# Variants of a minibinder against a Streptomyces Mutator family transposase

Target, a Mutator family transposase from Streptomyces (possibly a single domain of it): MVRAFLEVDRATMGPERLAAKLRAYARLHHYAPTPVGRRRAVETVQEEWRRHYPLFPRLLFVLDGTGTAGIDNRLRALHAADVDLSVALFLREVTVLAAPMTDLLQHGPAAAVWRPVRDPEQRVGWME

Starting binder: HIRRDIIQLIIIDPDEEDPQAFSGGVDSRDFVKNPEKYRKKFGKHFDRVKLVLLAFAADIEKLP

Predicted complex (target, then binder):
């Protein structure tokens, strides 16, 4: 079963807010609740998201409200967030894509309109 | 119990900074069949959400 988180960015905030959102998803991916009563050292705790999904959902950013330069700036900010180790690890395990809303609506999400945040020079469909 | 693929839509809004706040999924198939059912859930974002999710409709129907 394939699931996705879909984030629509309206360009009401700068590219750094989008990068902060990506960091928040990396935190969500890593988060595991602290066991209560930790006298039992053998108790294992899984990441909370595993209670809800067999695989962590893909992260799809739909970029609206800005032109080509603003889209490139947002992709650049998202890509640059991998200097944070938690984001770098997250991007290795989870598919994170961004596409202009206009391209998505014109060609459909299965077309090669998505730029992977890990390698923004590529163009893929949302299920690739 | 008819959930093959669920797209959870999160609107990036100045007041919505925490992805941990999303609860439950949107049943993408149900949304496509009856979008107005979700109008109250999405409020002022509904028209944009509908536009985006309906663009996914054909792919949602093809998934196992």
């Amino acid at each position: 079963m394939v699931r996705a988180f879909l984030e629509v960015d309206r360009a009401t905030m700068g590219p750094e807010r989008l990068a902060a959102k990506l960091r928040a998803y990396a935190r969500l991916h890593h988060y595991a609740p602290t066991p209560v009563g930790r006298r039992r050292a053998v108790e294992t705790v899984q990441e909370e998201w595993r209670r809800h999904y067999p695989l962590f959902p893909r992260l799809l950013f739909v970029l609206d409200g800005t032109g080509t330069a603003g889209i490139d700036n947002r992709l650049r900010a998202l890509h640059a967030a991998d200097v944070d180790l938690s984001v770098a690890l997250f991007l290795r395990e989870v598919t994170v894509l961004a596409a202009p809303m206009t391209d998505l609506l014109q060609h459909g999400p299965a077309a090669a309109v998505w730029r992977p945040v890990r390698d923004p020079e590529q163009r893929v469909g949302w299920m690739e | 119990h008819i959930r093959r693929d669920i797209i959870q839509l999160i609107i990036i809004d100045p007041d919505e900074e925490d992805p941990q706040a999303f609860s439950g999924g949107v049943d993408s198939r149900d949304f496509v069949k009856n979008p107005e059912k979700y109008r109250k859930k999405f409020g002022k974002h509904f028209d944009r959400v509908k536009l985006v999710l309906l663009a996914f409709a054909a792919d949602i129907e093809k998934l196992p």

All structures and binding effects described here were predicted by computation, and none was measured.

1. With S23L, predicted affinity rose sharply over the starting binder. Ser23, in the binder's first helix, had made no lasting contact, whereas leucine nestled against the target's Leu28, Trp49, His52 and Tyr53. Covering this largely aromatic patch with a nonpolar side chain probably supplied the gain, although contacts elsewhere also shifted. This variant became the current lead.

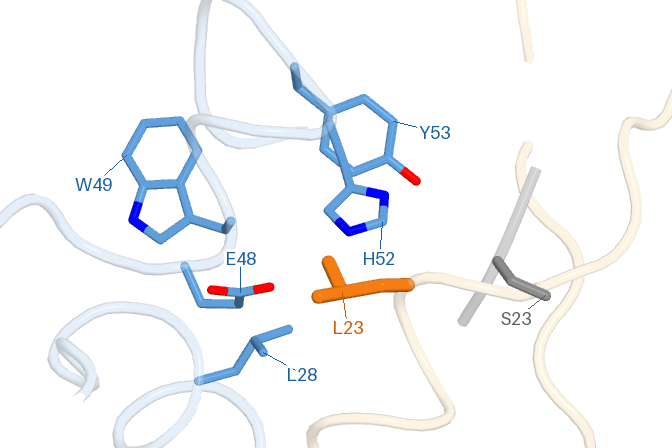
S23L with the old binder laid onto the new pose, showing the old side chain in gray, the new one in orange and target Leu28, Trp49, His52 and Tyr53 in blue. Here and below, any dashes link polar atoms that lie close in one sampled model; only those that persist from model to model count as bonds in the text.

2. F22R scored about level with the current lead and was not kept. The binder's Phe22 had rested against target Lys21, Ala24, Tyr25 and Leu28. Arginine retained the packing with Tyr25, hydrogen-bonded to it and formed a salt bridge with target Glu7. These polar contacts may have offset the lost nonpolar ones.

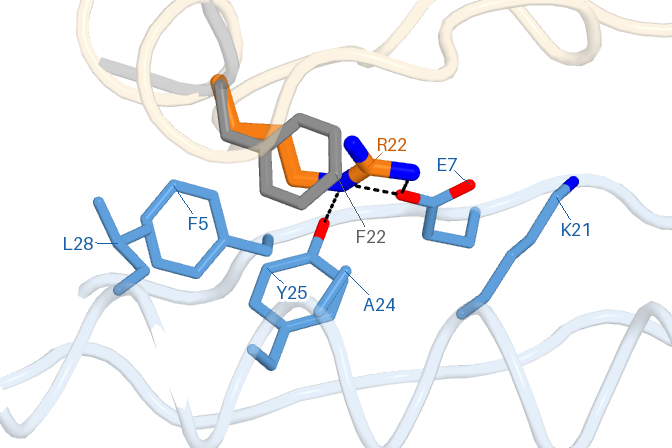
F22R among target Glu7, Lys21, Ala24, Tyr25 and Leu28.

3. P14R made the modelled interaction much weaker. Pro14, in the loop after the binder's first strand, had touched target Asp9 and made a backbone hydrogen bond to target Lys21. Arginine only grazed Lys21, and the binder's strand lost backbone hydrogen bonds to target Val2 and Ala4. Proline's rigidity may have helped hold both loop and strand in position.

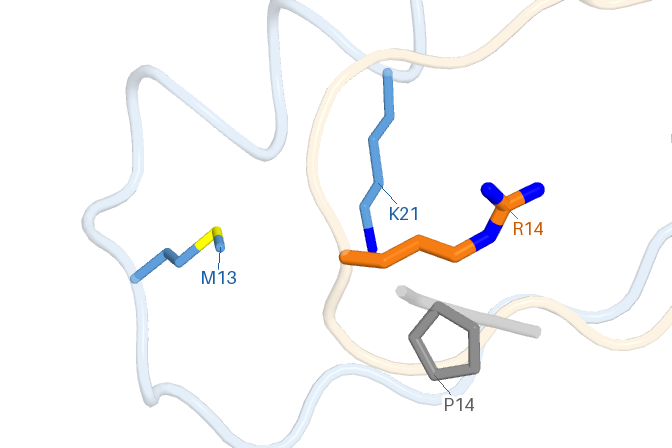
P14R near target Met13 and Lys21, with the old binder laid onto the new pose.

4. The P19V variant scored far below the current lead. Pro19, in the binder's first helix, had sat against target Ala24 and Leu28. With valine, the binder could not be placed reliably, so there were no new contacts to interpret. Proline often suits the start of a helix, and a β-branched residue may have disturbed that geometry.

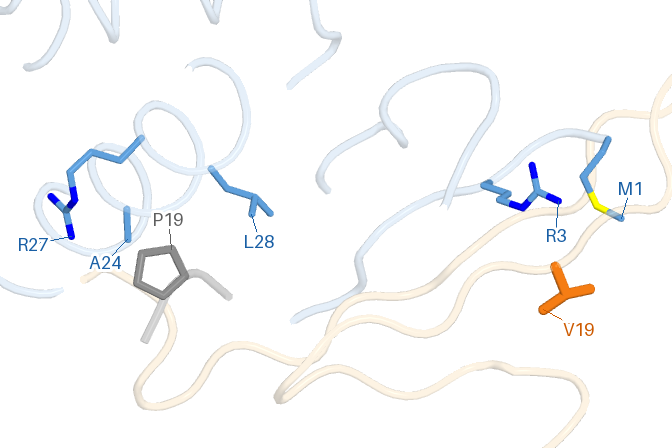
P19V laid onto the earlier design's pose, near target Ala24, Arg27 and Leu28.

5. Predicted affinity fell steeply with L23V+K44R+L51M+F56L, and no dependable bound structure emerged. In the current lead, binder Leu23 had covered the patch around target Trp49, Lys44 had brushed target Arg10 and Thr12, and Leu51 had met target Met101. Binder Phe56 had filled a pocket lined by the target's Leu6, Leu60, Pro109, Trp114 and Trp126. Shrinking both Leu23 and Phe56 was a plausible cause, but the effects of the four swaps could not be separated.

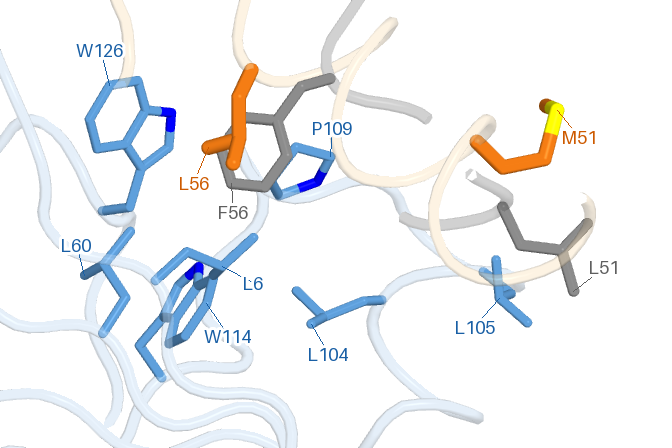
F56L and L51M with target Leu6, Leu60, Leu105, Trp114 and Trp126.

6. I6G strengthened the modelled interaction and joined S23L in the current lead. Ile6, just before the binder's first strand, had leaned on target Met1 and paired through its backbone with target Val2. Glycine kept the backbone hydrogen bond and gave up the packing. No new contact explained the gain, though a freer backbone may have eased the pairing.

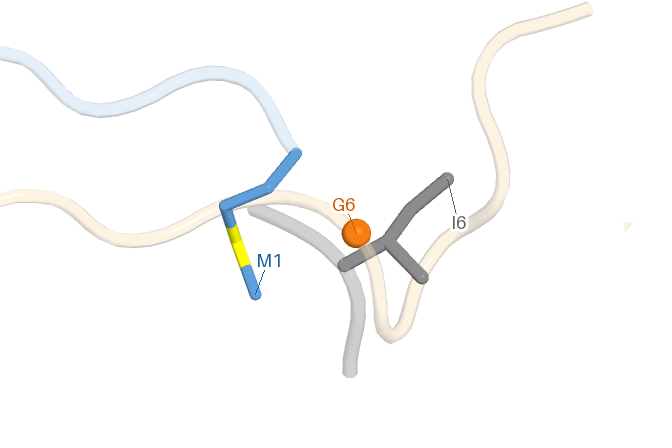
I6G beside target Met1.

7. D13N left predicted affinity essentially unchanged, and the current lead stood. Aspartate and asparagine at this binder loop position each made only glancing contact with target Lys21, which suggested that the negative charge contributed little.

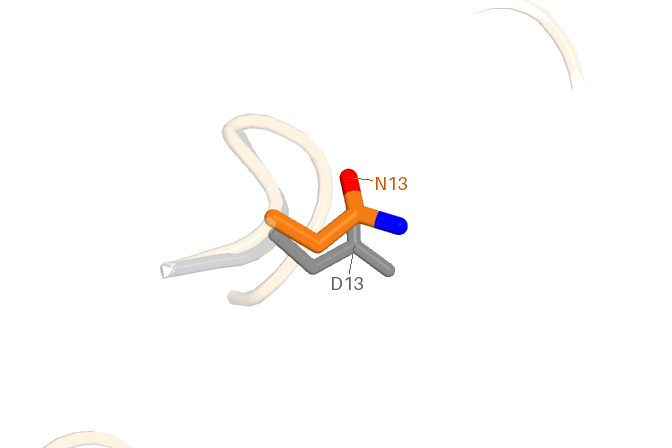
D13N, with no target residue close enough to be drawn.

8. The modelled interaction became far weaker with E17W, and the binder's position was left uncertain. Glu17, in the same binder loop, had only skimmed target Arg17, too little contact to explain so large a loss. The swap may have removed a longer-range attraction to that arginine, or the bulky indole may have been hard for the loop to accommodate.

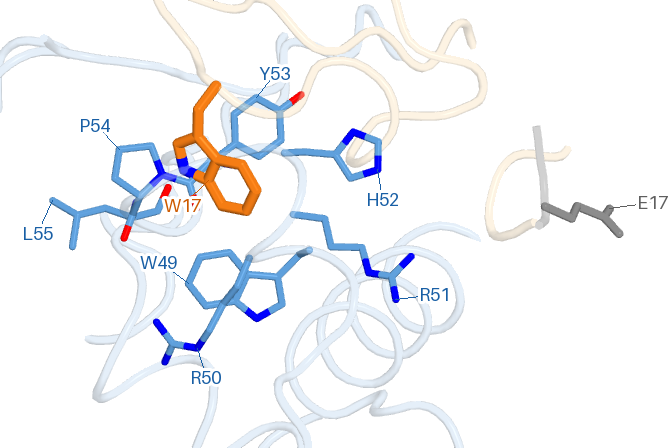
E17W laid onto the earlier design's pose, with target residues Trp49 through Leu55.

9. F56D scored far below the current lead and gave no trustworthy placement on the target. Phe56, in the binder's fourth helix, had been surrounded by target Leu6, Leu60, Pro109, Trp114 and Trp126. A short, charged aspartate was probably a poor match because it could neither fill this nonpolar pocket nor shed its water cheaply to enter it.

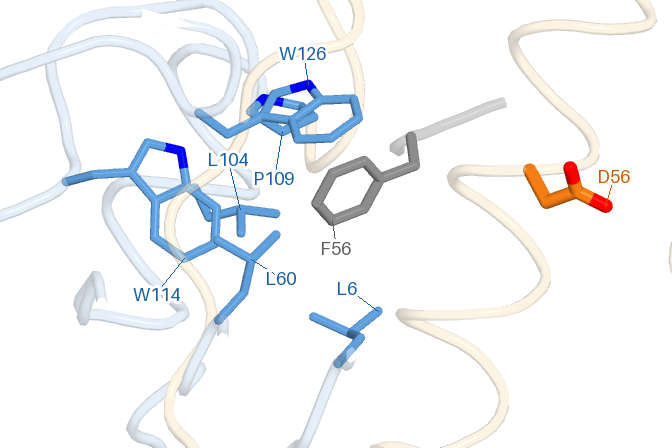
F56D laid onto the earlier design's pose, among target Leu6, Leu60, Pro109, Trp114 and Trp126.

10. E16R+F22L+L23F+D59L brought a large fall in predicted affinity. Binder Arg16 kept the backbone hydrogen bond to target Lys21 but put a positive charge near it. Leu22 lost target Lys21 and Ala24 while reaching Phe5 and Tyr53, and Phe23 stayed on its patch and added target Glu48. Leu59 touched target Pro109 and Trp126 but lacked aspartate's hydrogen bond to the backbone of target Ala110. Charge repulsion, altered helix packing and the missing bond could each have contributed.

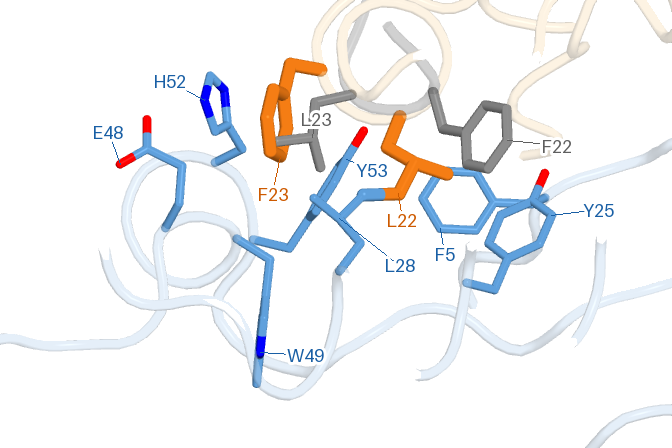
L23F and F22L with target Phe5, Tyr25, Leu28, Glu48, Trp49 and His52.

11. F22S weakened the modelled interaction. Serine hydrogen-bonded to target Tyr25 and touched Phe5, but gave up the ring's packing along target Lys21, Ala24, Tyr25 and Leu28. Since arginine had been tolerated here, the position seemed to need a side chain large enough to lie against Tyr25, supported by either further packing or a salt bridge.

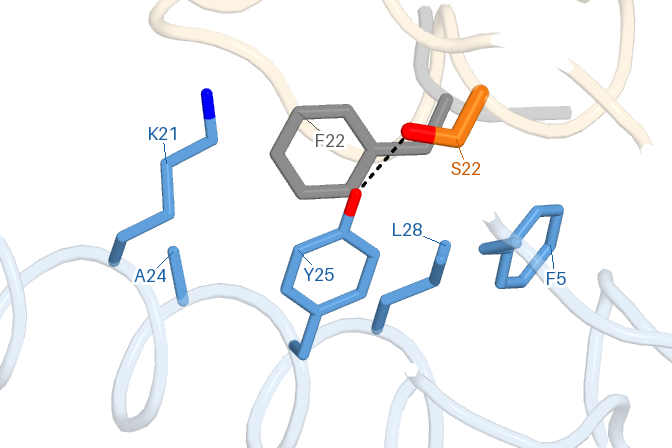
F22S with target Phe5, Lys21, Ala24, Tyr25 and Leu28.

12. G6Q+I7V+D13N+E16D scored above the current lead and replaced it, carrying all four swaps forward. Binder Gln6 and Asp16 preserved the backbone hydrogen bonds to target Val2 and Lys21, respectively, and Asn13 remained peripheral. Val7 held on to target Trp126 but no longer reached Met127. Among other shifts, binder Ile10 gained contact with target Arg3, and Pro14 with target Glu7. These small changes did not clearly explain the improvement, and no single swap could be credited, though D13N alone had been neutral.

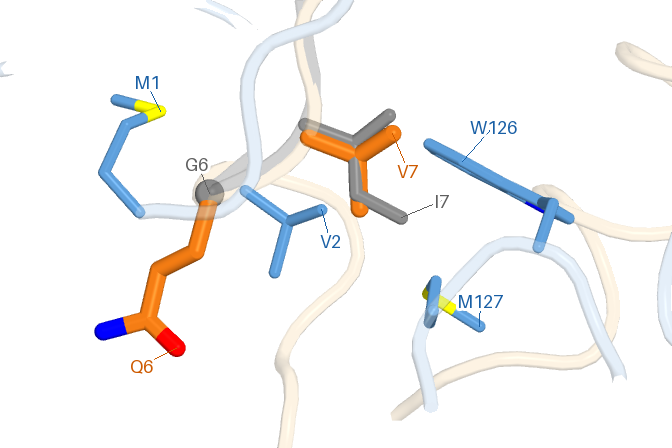
I7V and G6Q with target Met1, Val2, Trp126 and Met127.

13. Predicted affinity fell with D16E+D18N+L23G+V49I. Binder Glu16 and Ile49 kept the existing contacts with target Lys21 and Val8, and Asn18 added a hydrogen bond to target Arg27. Gly23, however, lost all of leucine's packing against target Leu28, Trp49 and His52. Given the effect of S23L alone, this was the likeliest cause, although the variant did not isolate it.

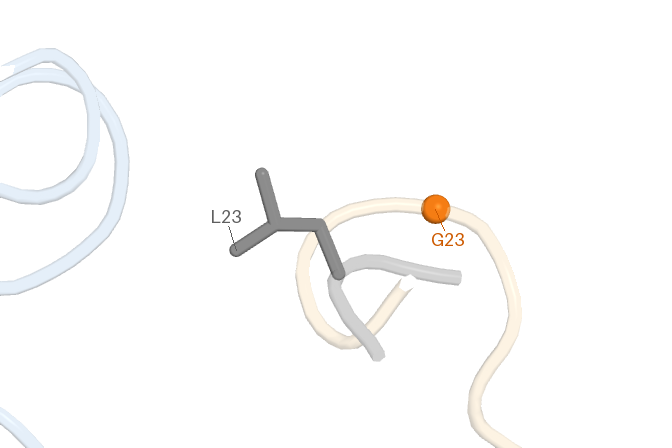
L23G with the old binder laid onto the new pose and no target residue close enough to be drawn.

14. The F56V variant scored below the current lead. Valine still touched target Pro109 but no longer reached Leu6, Leu60, Trp114 or Trp126. Nonpolar character alone was apparently not enough at this binder position, where the pocket seemed to reward the length and broad face of the phenyl ring.

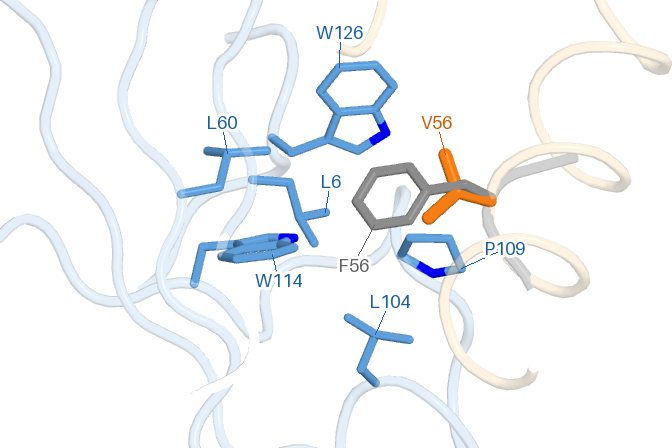
F56V among target Leu6, Leu60, Pro109, Trp114 and Trp126.

15. With I12L+V49K+L51F+F56V, the modelled interaction got much weaker. Binder Leu12 maintained the strand pairing and added contacts with target Glu7 and Tyr25. In the binder's fourth helix, Lys49 lost target Val8, Phe51 lost target Met101, and Val56 hardly reached its pocket. The fall exceeded that of F56V alone, perhaps because more of the helix's nonpolar face had disengaged.

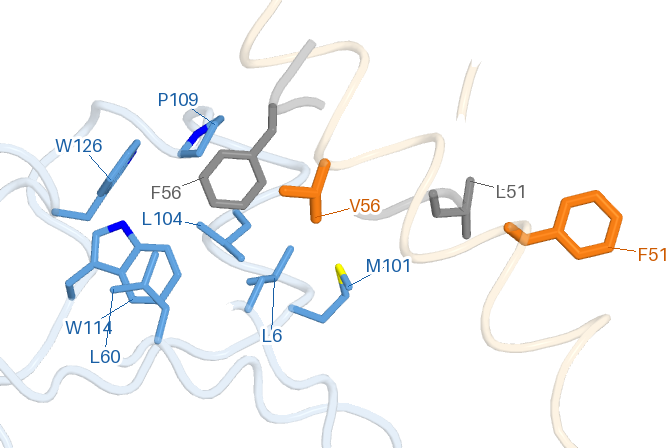
F56V and L51F with target Leu6, Met101, Leu104, Pro109 and Trp126.

16. K44V made no appreciable difference to predicted affinity and was not adopted. Lysine and valine both hydrogen-bonded to target Arg10 through the binder's loop backbone, which probably explained why the side chain mattered so little.

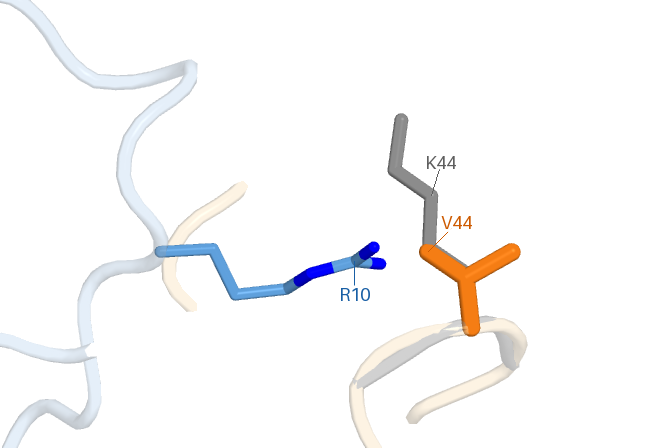
K44V beside target Arg10.

The best design overall was variant 12, which differed from the starting binder by I6Q+I7V+D13N+E16D+S23L. It scored far above the start, and its interface was predicted with confidence.

Final binder: HIRRDQVQLIIINPDDEDPQAFLGGVDSRDFVKNPEKYRKKFGKHFDRVKLVLLAFAADIEKLP

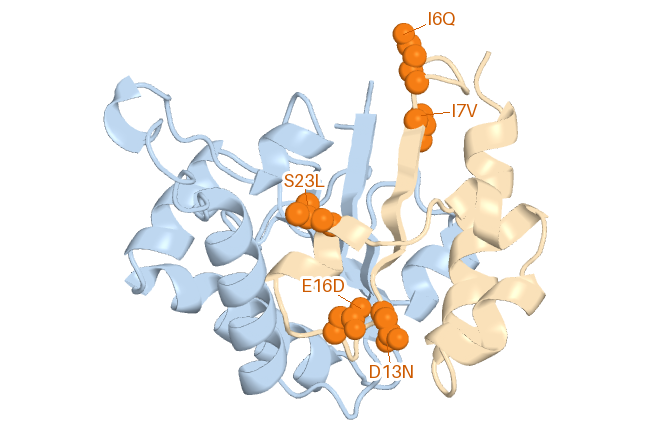
The whole final complex, with the target in pale blue, the binder in pale orange and the side chains that differ from the start as orange spheres.

The predictions favored a binder with a paired strand and two nonpolar anchors. The binder's backbone at positions 6, 8, 10 and 12 hydrogen-bonded along target Val2, Ala4 and Leu6. One anchor was the first helix, where Leu23 covered target Leu28, Trp49 and His52, helped by Pro19 and by a large residue at 22, either phenylalanine or arginine, against target Tyr25. The other was the fourth helix, where Phe56 filled the pocket between target Leu6, Leu60, Pro109, Trp114 and Trp126. Beside it, binder Val49, Leu51 and Val52 together covered target Val8, Val62 and Met101, while Arg48 formed a salt bridge with target Asp64 and Asp59 bonded to the backbone of target Ala110.

The models also favored keeping the binder's Pro14 and Glu17, the latter paired with target Arg17 in the final complex. They disfavored a small or charged residue at binder position 56, a very small one at 22 or 23, arginine at 14, tryptophan at 17 and valine at 19. Binder positions 6, 13 and 44, which met the target mainly through the backbone or hardly at all, appeared to leave the most room for variation.